# Designing a nanobody against an FKBP-type domain

The target is the FKBP-type domain of the probable peptidyl-prolyl cis-trans isomerase C27F1.06c from Schizosaccharomyces pombe.

Target sequence: KKRVSMRYIGRLTNGKVFDKNITGKPFTFNLGLEEVIKGWDVGIVGMQVGGERTIHIPAAMAYGSKRLPGIPANSDLVFDVKLLAVN

Starting nanobody, numbered sequentially along the chain: EVQLLESGGGEVQPGGSLRLSCAASGFTLSDYYVSWYRQAPGKQREWVSEIDQDGDTEYAESVKGRFTISRDNAKNTLYLQMSSLRAEDTAVYYCAKASGFALVTPKIHWGQGTLVTVKP

Backbone model:
């Protein structure tokens, strides 16, 4: 099984939210295939359906030195995630 | 659908001022980080400024003290007030919003841009 559907809230280490998926269409992707940042592929391994985690992702496993809207260069990220389904 | 439309560009003399606007539709500006970027001819697009959901602002070092980002929530419009303009500020200015920050490559929504030319 590889395909998962998730909810998440993403924050910078100062607590500011940069993105969320808490309503509407769940975030669905193929786990372990580098569709998501490395910190996600590693950090959600072993979750059970209905489970929740807080994952702390160093910049090197996120976007590294890239600056993106809402994410300064070299940002560590914190995600609260919930696993809704595995298909 | 998310749309961003910049306006307010034009020609100015060195030391002059301009106010750029970015009208947003398809989302509520105050719910997201929203940013200004610029791209000078022959150069890569570079970050200029951003404002977060709480109204906190950040600026690139090259524009600190000269540019001010703000928004009008009632009009769903982002602004960039530029003053003390220099020749190196000549660029197409874009507003931007990103989403999908779990993805290796987040989706970035760009406007069409508005040209600012500072005469030599």
């Amino acid at each position: 099984k590889k395909r998962v559907s998730m909810r998440y809230i993403g924050r910078l280490t100062n607590g500011k939210v940069f993105d969320k998926n808490i309503t509407g269409k769940p975030f669905t992707f193929n786990l372990g295939l580098e569709e998501v940042i490395k910190g996600w592929d590693v950090g959600i391994v072993g979750m059970q359906v209905g489970g929740e985690r807080t994952i702390h992702i160093p910049a090197a496993m996120a976007y590294g030195s890239k600056r993106l809207p809402g994410i300064p260069a070299n940002s560590d990220l914190v995600f609260d995630v919930k696993l809704l389904a595995v298909n | 659908e998310v749309q961003l439309l910049e306006s307010g560009g034009g020609e100015v003399q060195p030391g002059g001022s301009l106010r750029l606007s970015c009208a947003a539709s398809g989302f509520t500006l105050s719910d997201y980080y929203v940013s200004w970027y610029r791209q000078a001819p022959g150069k890569q697009r570079e970050w200029v400024s951003e404002i977060d959901q709480d109204g906190d602002t950040e600026y690139a070092e090259s524009v600190k003290g000269r540019f001010t980002i703000s928004r009008d929530n009632a009009k769903n419009t982002l602004y960039l007030q530029m003053s003390s303009l220099r020749a190196e500020d000549t660029a197409v200015y874009y507003c931007a919003k990103a989403s999908g920050f779990a993805l290796v490559t987040p989706k970035i929504h760009w406007g069409q841009g508005t040209l600012v030319t500072v005469k030599p």

All structures and effects on binding described here are computed predictions, not measurements.

1. In what direction, if any, would Ala102Val move binding? Prediction: no direction; it stays about level. In the binder's CDR3 loop, Ala102 rests against target Phe27 and Trp40. Valine also reaches target Tyr8, Val36 and Phe79, but binder Gly100 loses its backbone hydrogen bond to target Asp19. These effects may cancel, and the starting design remains the incumbent.

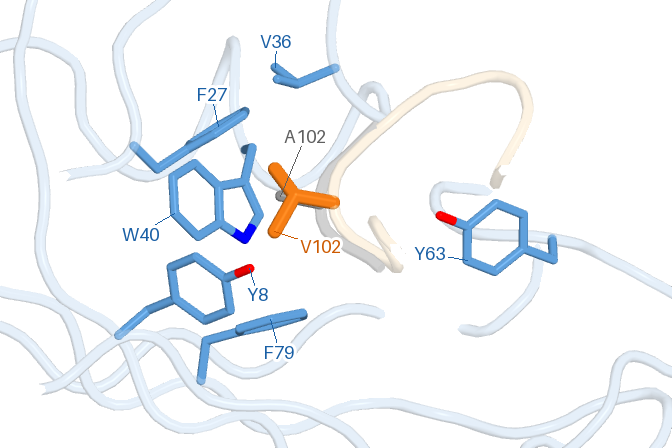
Ala102Val near target Phe27, Trp40 and Phe79, with the old side chain gray, the new one orange and target residues blue. In every panel, a dashed line is a polar contact in that particular model; a bond that most other predictions lack is treated as absent in the text.

2. Good or bad for binding: Leu103Ser + Val104Tyr? Prediction: bad. In CDR3, serine gives up leucine's contact with target Phe27, while tyrosine lacks valine's backbone hydrogen bond to target Glu35. Either loss could matter, and neither change is kept.

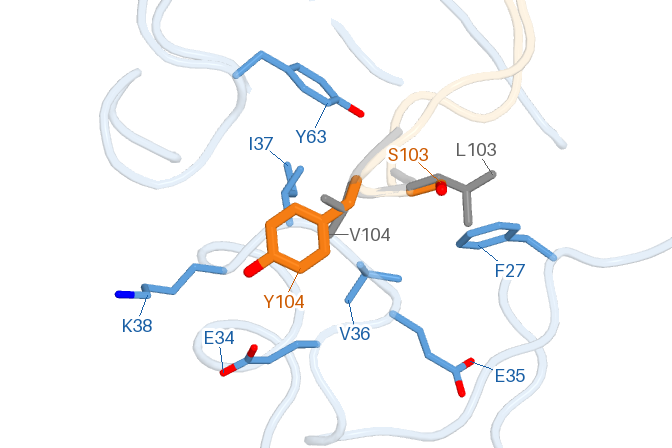
Leu103Ser + Val104Tyr beside target Phe27, Glu35, Val36 and Tyr63.

3. Is the Gly100Ser candidate a better binder, a worse one or equivalent? Prediction: equivalent. Both residues hydrogen-bond to target Asp19 through the CDR3 backbone, and the small hydroxyl side chain finds no steady partner. Glycine stays.

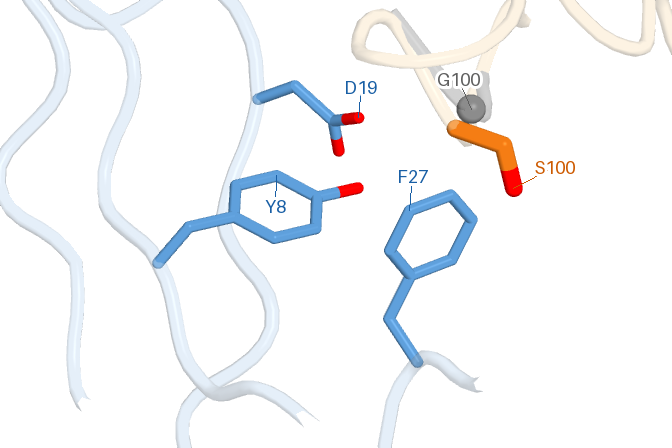
Gly100Ser with target Tyr8, Asp19 and Phe27.

4. Is Phe101Leu harmful or helpful to the complex? Prediction: helpful, and this candidate becomes the incumbent. Leucine keeps this CDR3 position against target Phe18, Asp19, Leu68 and Ile71 but lets go of Tyr63. Binder Ala102 takes over the backbone hydrogen bond to Tyr63 and reaches target Phe79, suggesting that the smaller side chain lets the loop settle better.

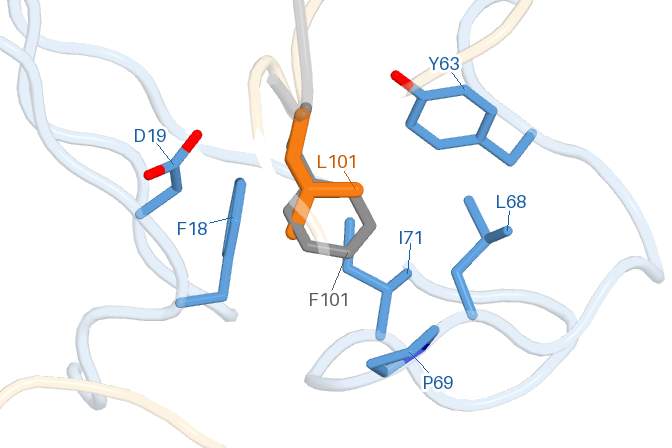
Phe101Leu among target Phe18, Tyr63, Leu68 and Ile71.

5. What is the net effect of giving the incumbent Tyr33Phe? Prediction: a net gain in binding, which is carried forward. This CDR1 ring still touches target Phe18 and Gly70, and now meets Lys16 and Val17 too. Removing the hydroxyl may allow a closer fit.

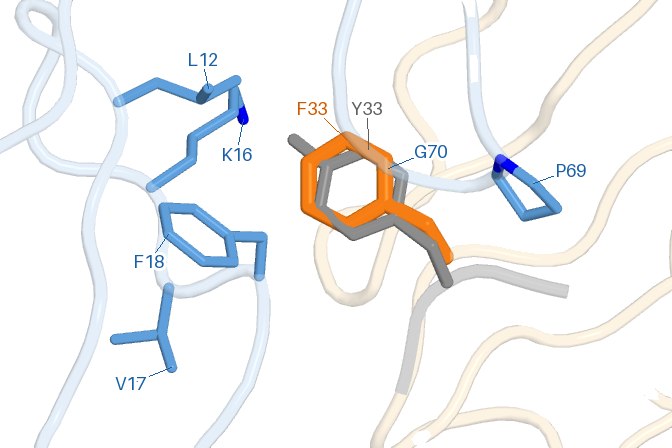
Tyr33Phe beside target Lys16, Val17, Phe18 and Gly70.

6. Which way, if any, would Leu101Tyr move binding? Prediction: steeply downward. Tyrosine hydrogen-bonds to the backbone of target Pro69 but loses Leu68. The backbone bond to target Tyr63 shifts back from binder Ala102 to position 101, and Ala102 leaves target Phe79. A ring here seems to unseat its neighbour, so leucine stays.

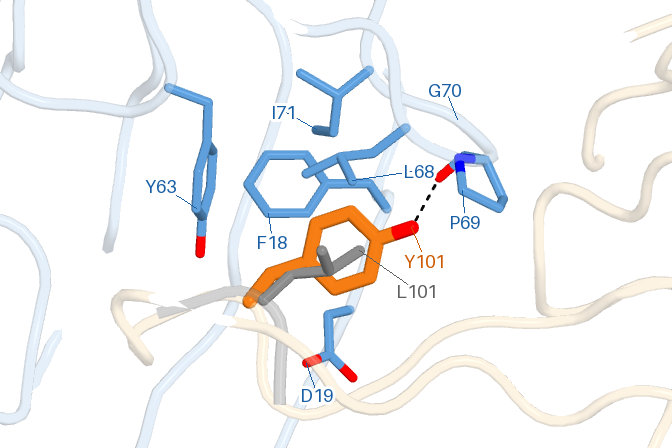
Leu101Tyr among target Phe18, Tyr63, Leu68 and Pro69.

7. Good or bad for binding: Asp52Gly? Prediction: bad. In CDR2, Asp52 lies against target Lys16 and forms a salt bridge with it. Glycine has no side chain to do either job, which probably explains the loss. Aspartate is retained.

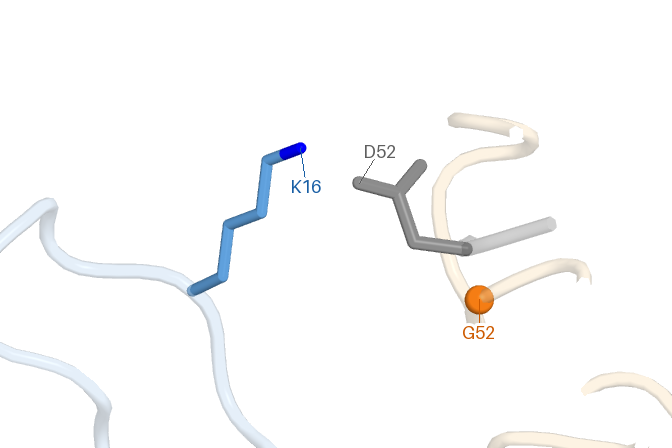
Asp52Gly next to target Lys16.

8. Does Asp54Asn make a better, worse or equivalent binder? Prediction: a worse binder, so the incumbent stands. Asp54, also in CDR2, forms another salt bridge with target Lys16. Asparagine is similar in size but neutral and holds no lasting contact, pointing to charge as the useful property.

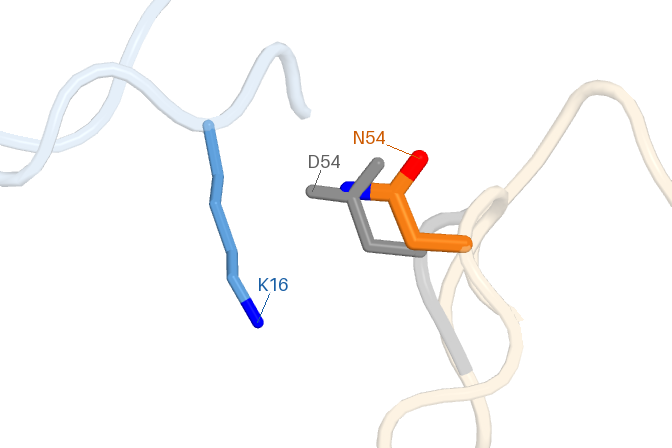
Asp54Asn next to target Lys16.

9. Does Tyr32His harm or help the complex? Prediction: it helps, and histidine joins the incumbent. Neither residue at this CDR1 position touches the target consistently, so the contacts do not explain the gain.

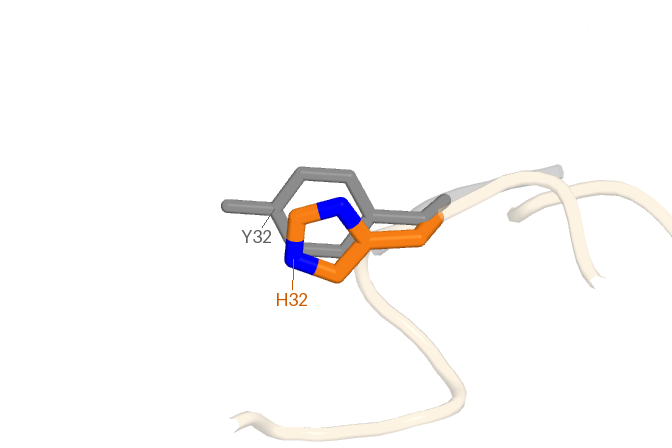
Tyr32His, with no target residue near enough to draw.

10. What is the net effect of Gly100Val? Prediction: a large loss in binding, so glycine stays. In the incumbent, Gly100 only grazes target Tyr8, Asp19 and Tyr63. Valine adds contact with target Phe27 and a backbone hydrogen bond to Asp19. These gains do not explain the result, though a branched side chain might strain the loop as it stands.

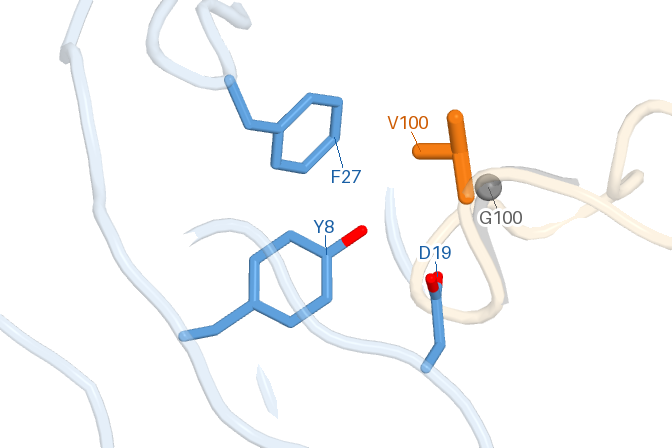
Gly100Val with target Tyr8, Asp19 and Phe27.

11. In what direction, if any, would Gly100Ile move binding? Prediction: sharply downward. Isoleucine makes the same target contacts as valine. Binder Glu50 gains contact with target Pro69, but binder Ala102 loses target Phe27, hinting at crowding within CDR3. The change is dropped.

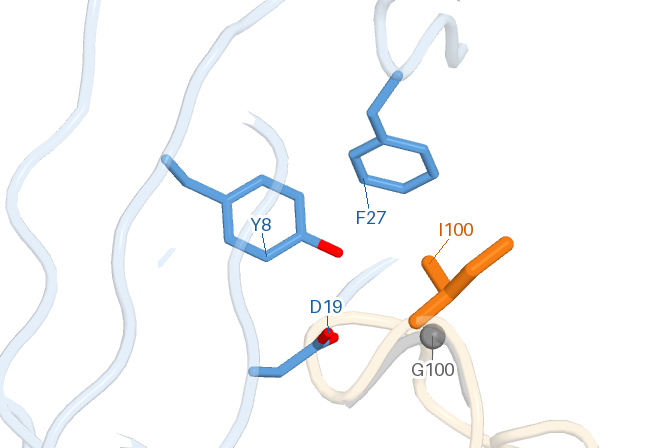
Gly100Ile with target Tyr8, Asp19 and Phe27.

12. Good or bad for binding: Thr105Asn? Prediction: neither good nor bad. This CDR3 position has no steady target partner with either side chain. Binder Asp56 stops packing against target Lys16, apparently at little cost, and the incumbent is unchanged.

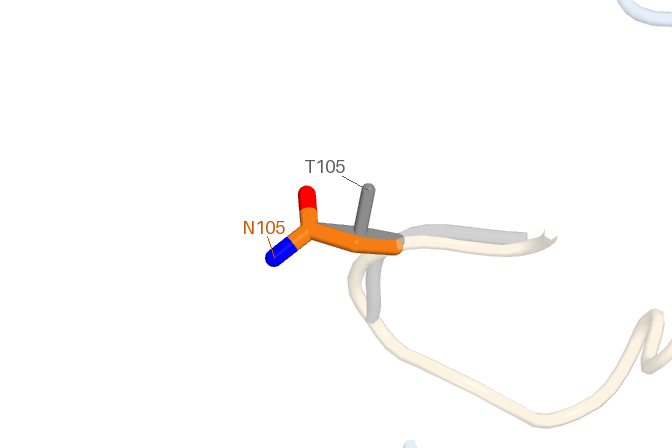
Thr105Asn, with no target residue near enough to draw.

13. Is the Ile108Thr candidate better, worse or equivalent? Prediction: a far worse binder. Late in CDR3, Ile108 covers target Leu68 and Pro69, whereas the shorter, more polar threonine reaches only Pro69. This nonpolar patch appears to need the larger hydrocarbon side chain, and isoleucine stays.

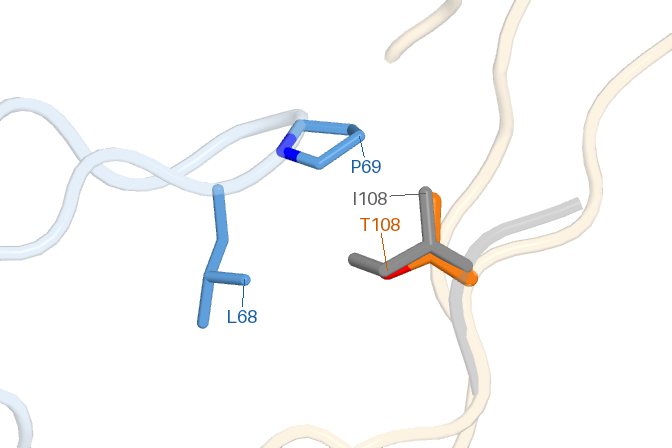
Ile108Thr beside target Leu68 and Pro69.

14. Is Asp52Arg harmful or helpful to the complex? Prediction: very harmful, so it is discarded. The salt bridge to target Lys16 gives way to two positive charges close together, and binder Phe33 and Asp56 stop packing against that lysine, although Asp54 starts to. Repulsion plausibly explains why arginine fares worse than glycine.

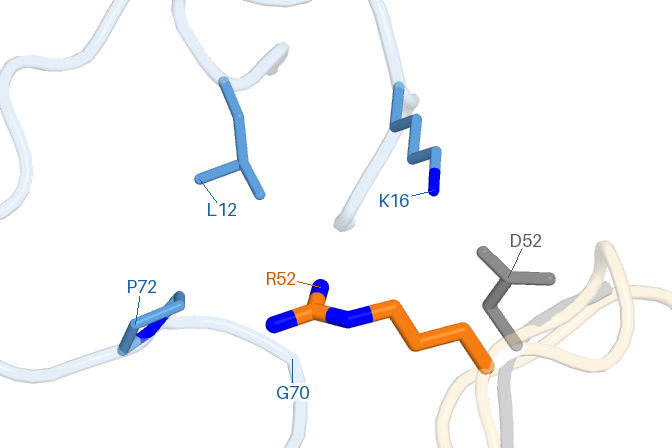
Asp52Arg near target Leu12, Lys16, Gly70 and Pro72.

15. What is the net effect of altering the incumbent by Glu50Thr? Prediction: a net loss in binding. Glu50 in CDR2 hydrogen-bonds to the backbone of target Gly70. Threonine, probably too short to span the gap, makes no steady contact, and glutamate is kept.

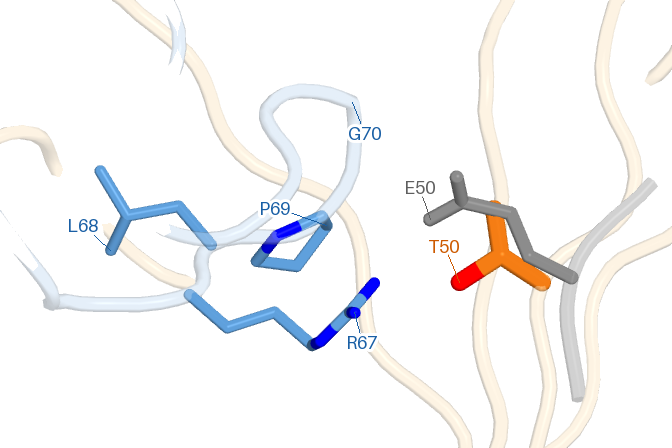
Glu50Thr facing target Arg67, Leu68, Pro69 and Gly70.

16. Which way, if any, would Ser99Lys + Gly100Val move binding? Prediction: upward, and both changes enter the incumbent. Lys99, like serine, only brushes target Asp19, while Val100 meets target Phe27 without bonding to Asp19. Binder Glu50 gains a salt bridge to target Arg67, though binder Asp56, Ala98 and Leu101 lose packing against target Lys16, Pro69 and Leu68, respectively. Valine alone fares badly in the same background, so lysine makes the difference, perhaps by reshaping CDR3. Its effect without valine is untested.

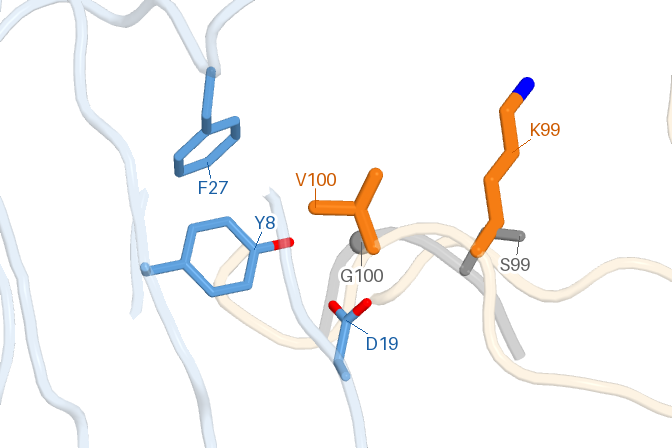
Ser99Lys + Gly100Val with target Tyr8, Asp19 and Phe27.

17. Good or bad for binding: Leu101Ile + Val104Pro? Prediction: bad, and neither is kept. Isoleucine adds contact with target Tyr63, but binder Ala102 loses target Phe79. Proline, which has no backbone amide hydrogen, forfeits the hydrogen bond to target Glu35 and also leaves Glu34. The cost cannot be assigned to either change alone.

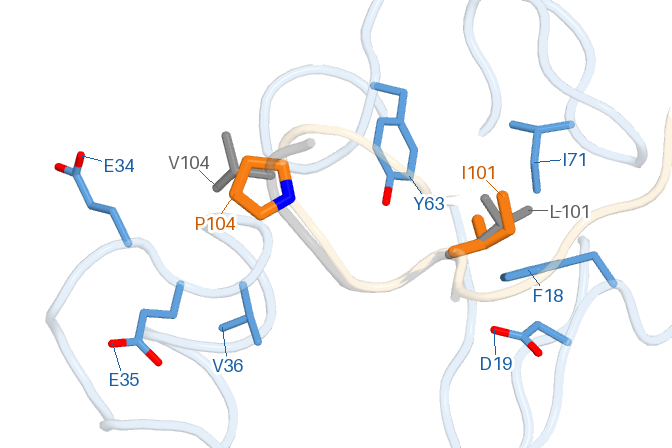
Leu101Ile + Val104Pro among target Phe18, Glu34, Glu35, Val36 and Tyr63.

18. Does Leu101Phe make a better, worse or equivalent binder? Prediction: a far worse binder, so leucine stays. Restoring the ring recovers contact with target Leu68, while binder Ala98 regains target Pro69 and the Val100 backbone bonds to target Asp19. Yet position 101 again takes the target Tyr63 bond from binder Ala102, which also loses target Phe79. As with tyrosine, the ring appears to disturb the loop's fit.

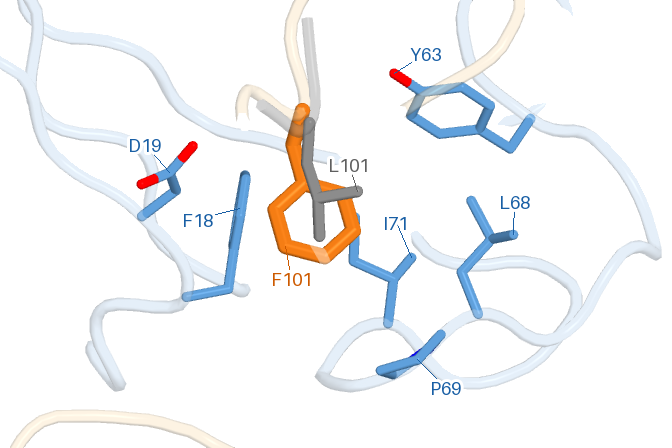
Leu101Phe among target Phe18, Tyr63, Leu68 and Ile71.

The best design overall is candidate 16, carrying Tyr32His + Tyr33Phe + Ser99Lys + Gly100Val + Phe101Leu. It is predicted to bind far better than the starting nanobody, with a confidently modelled interface.

Final sequence: EVQLLESGGGEVQPGGSLRLSCAASGFTLSDHFVSWYRQAPGKQREWVSEIDQDGDTEYAESVKGRFTISRDNAKNTLYLQMSSLRAEDTAVYYCAKAKVLALVTPKIHWGQGTLVTVKP

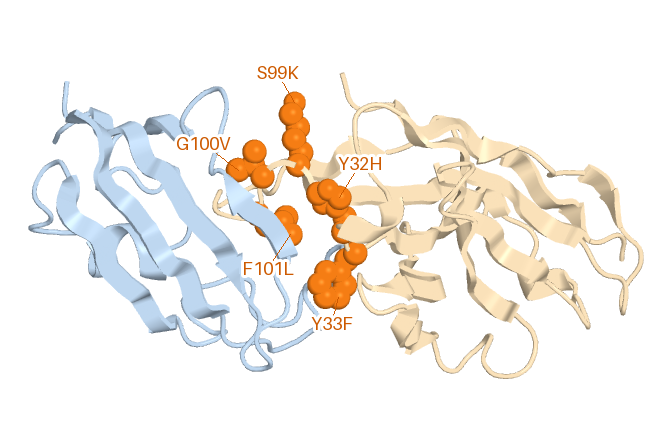
The final complex, with the target pale blue, the binder pale orange and side chains that differ from the start as orange spheres.

The predictions favor a CDR3 that lays nonpolar side chains against the target while hydrogen-bonding through its backbone. Leucine is preferred at binder position 101, against target Phe18 and Ile71, and alanine suffices at 102, beside target Trp40 and Phe79. Binder Leu103 and Val104 are best kept against target Phe27 and Glu35, and Ile108 against target Pro69. Binder Val100 is favored only alongside Lys99.

Elsewhere, they favor acidic binder residues at 52 and 54, which join Asp56 around target Lys16, and a glutamate at 50 to reach target Gly70 and Arg67. In CDR1 they prefer the plain ring of Phe33 and, for no evident reason, His32.

The changes to avoid, on these predictions, are aromatic rings at 101, branched residues at 100 on their own, lost or reversed charges facing target Lys16, threonine at 50 or 108, and combinations that break the backbone bond to target Glu35. Extra contacts alone do not reliably improve predicted binding, so judge each change by what happens to its neighbours too.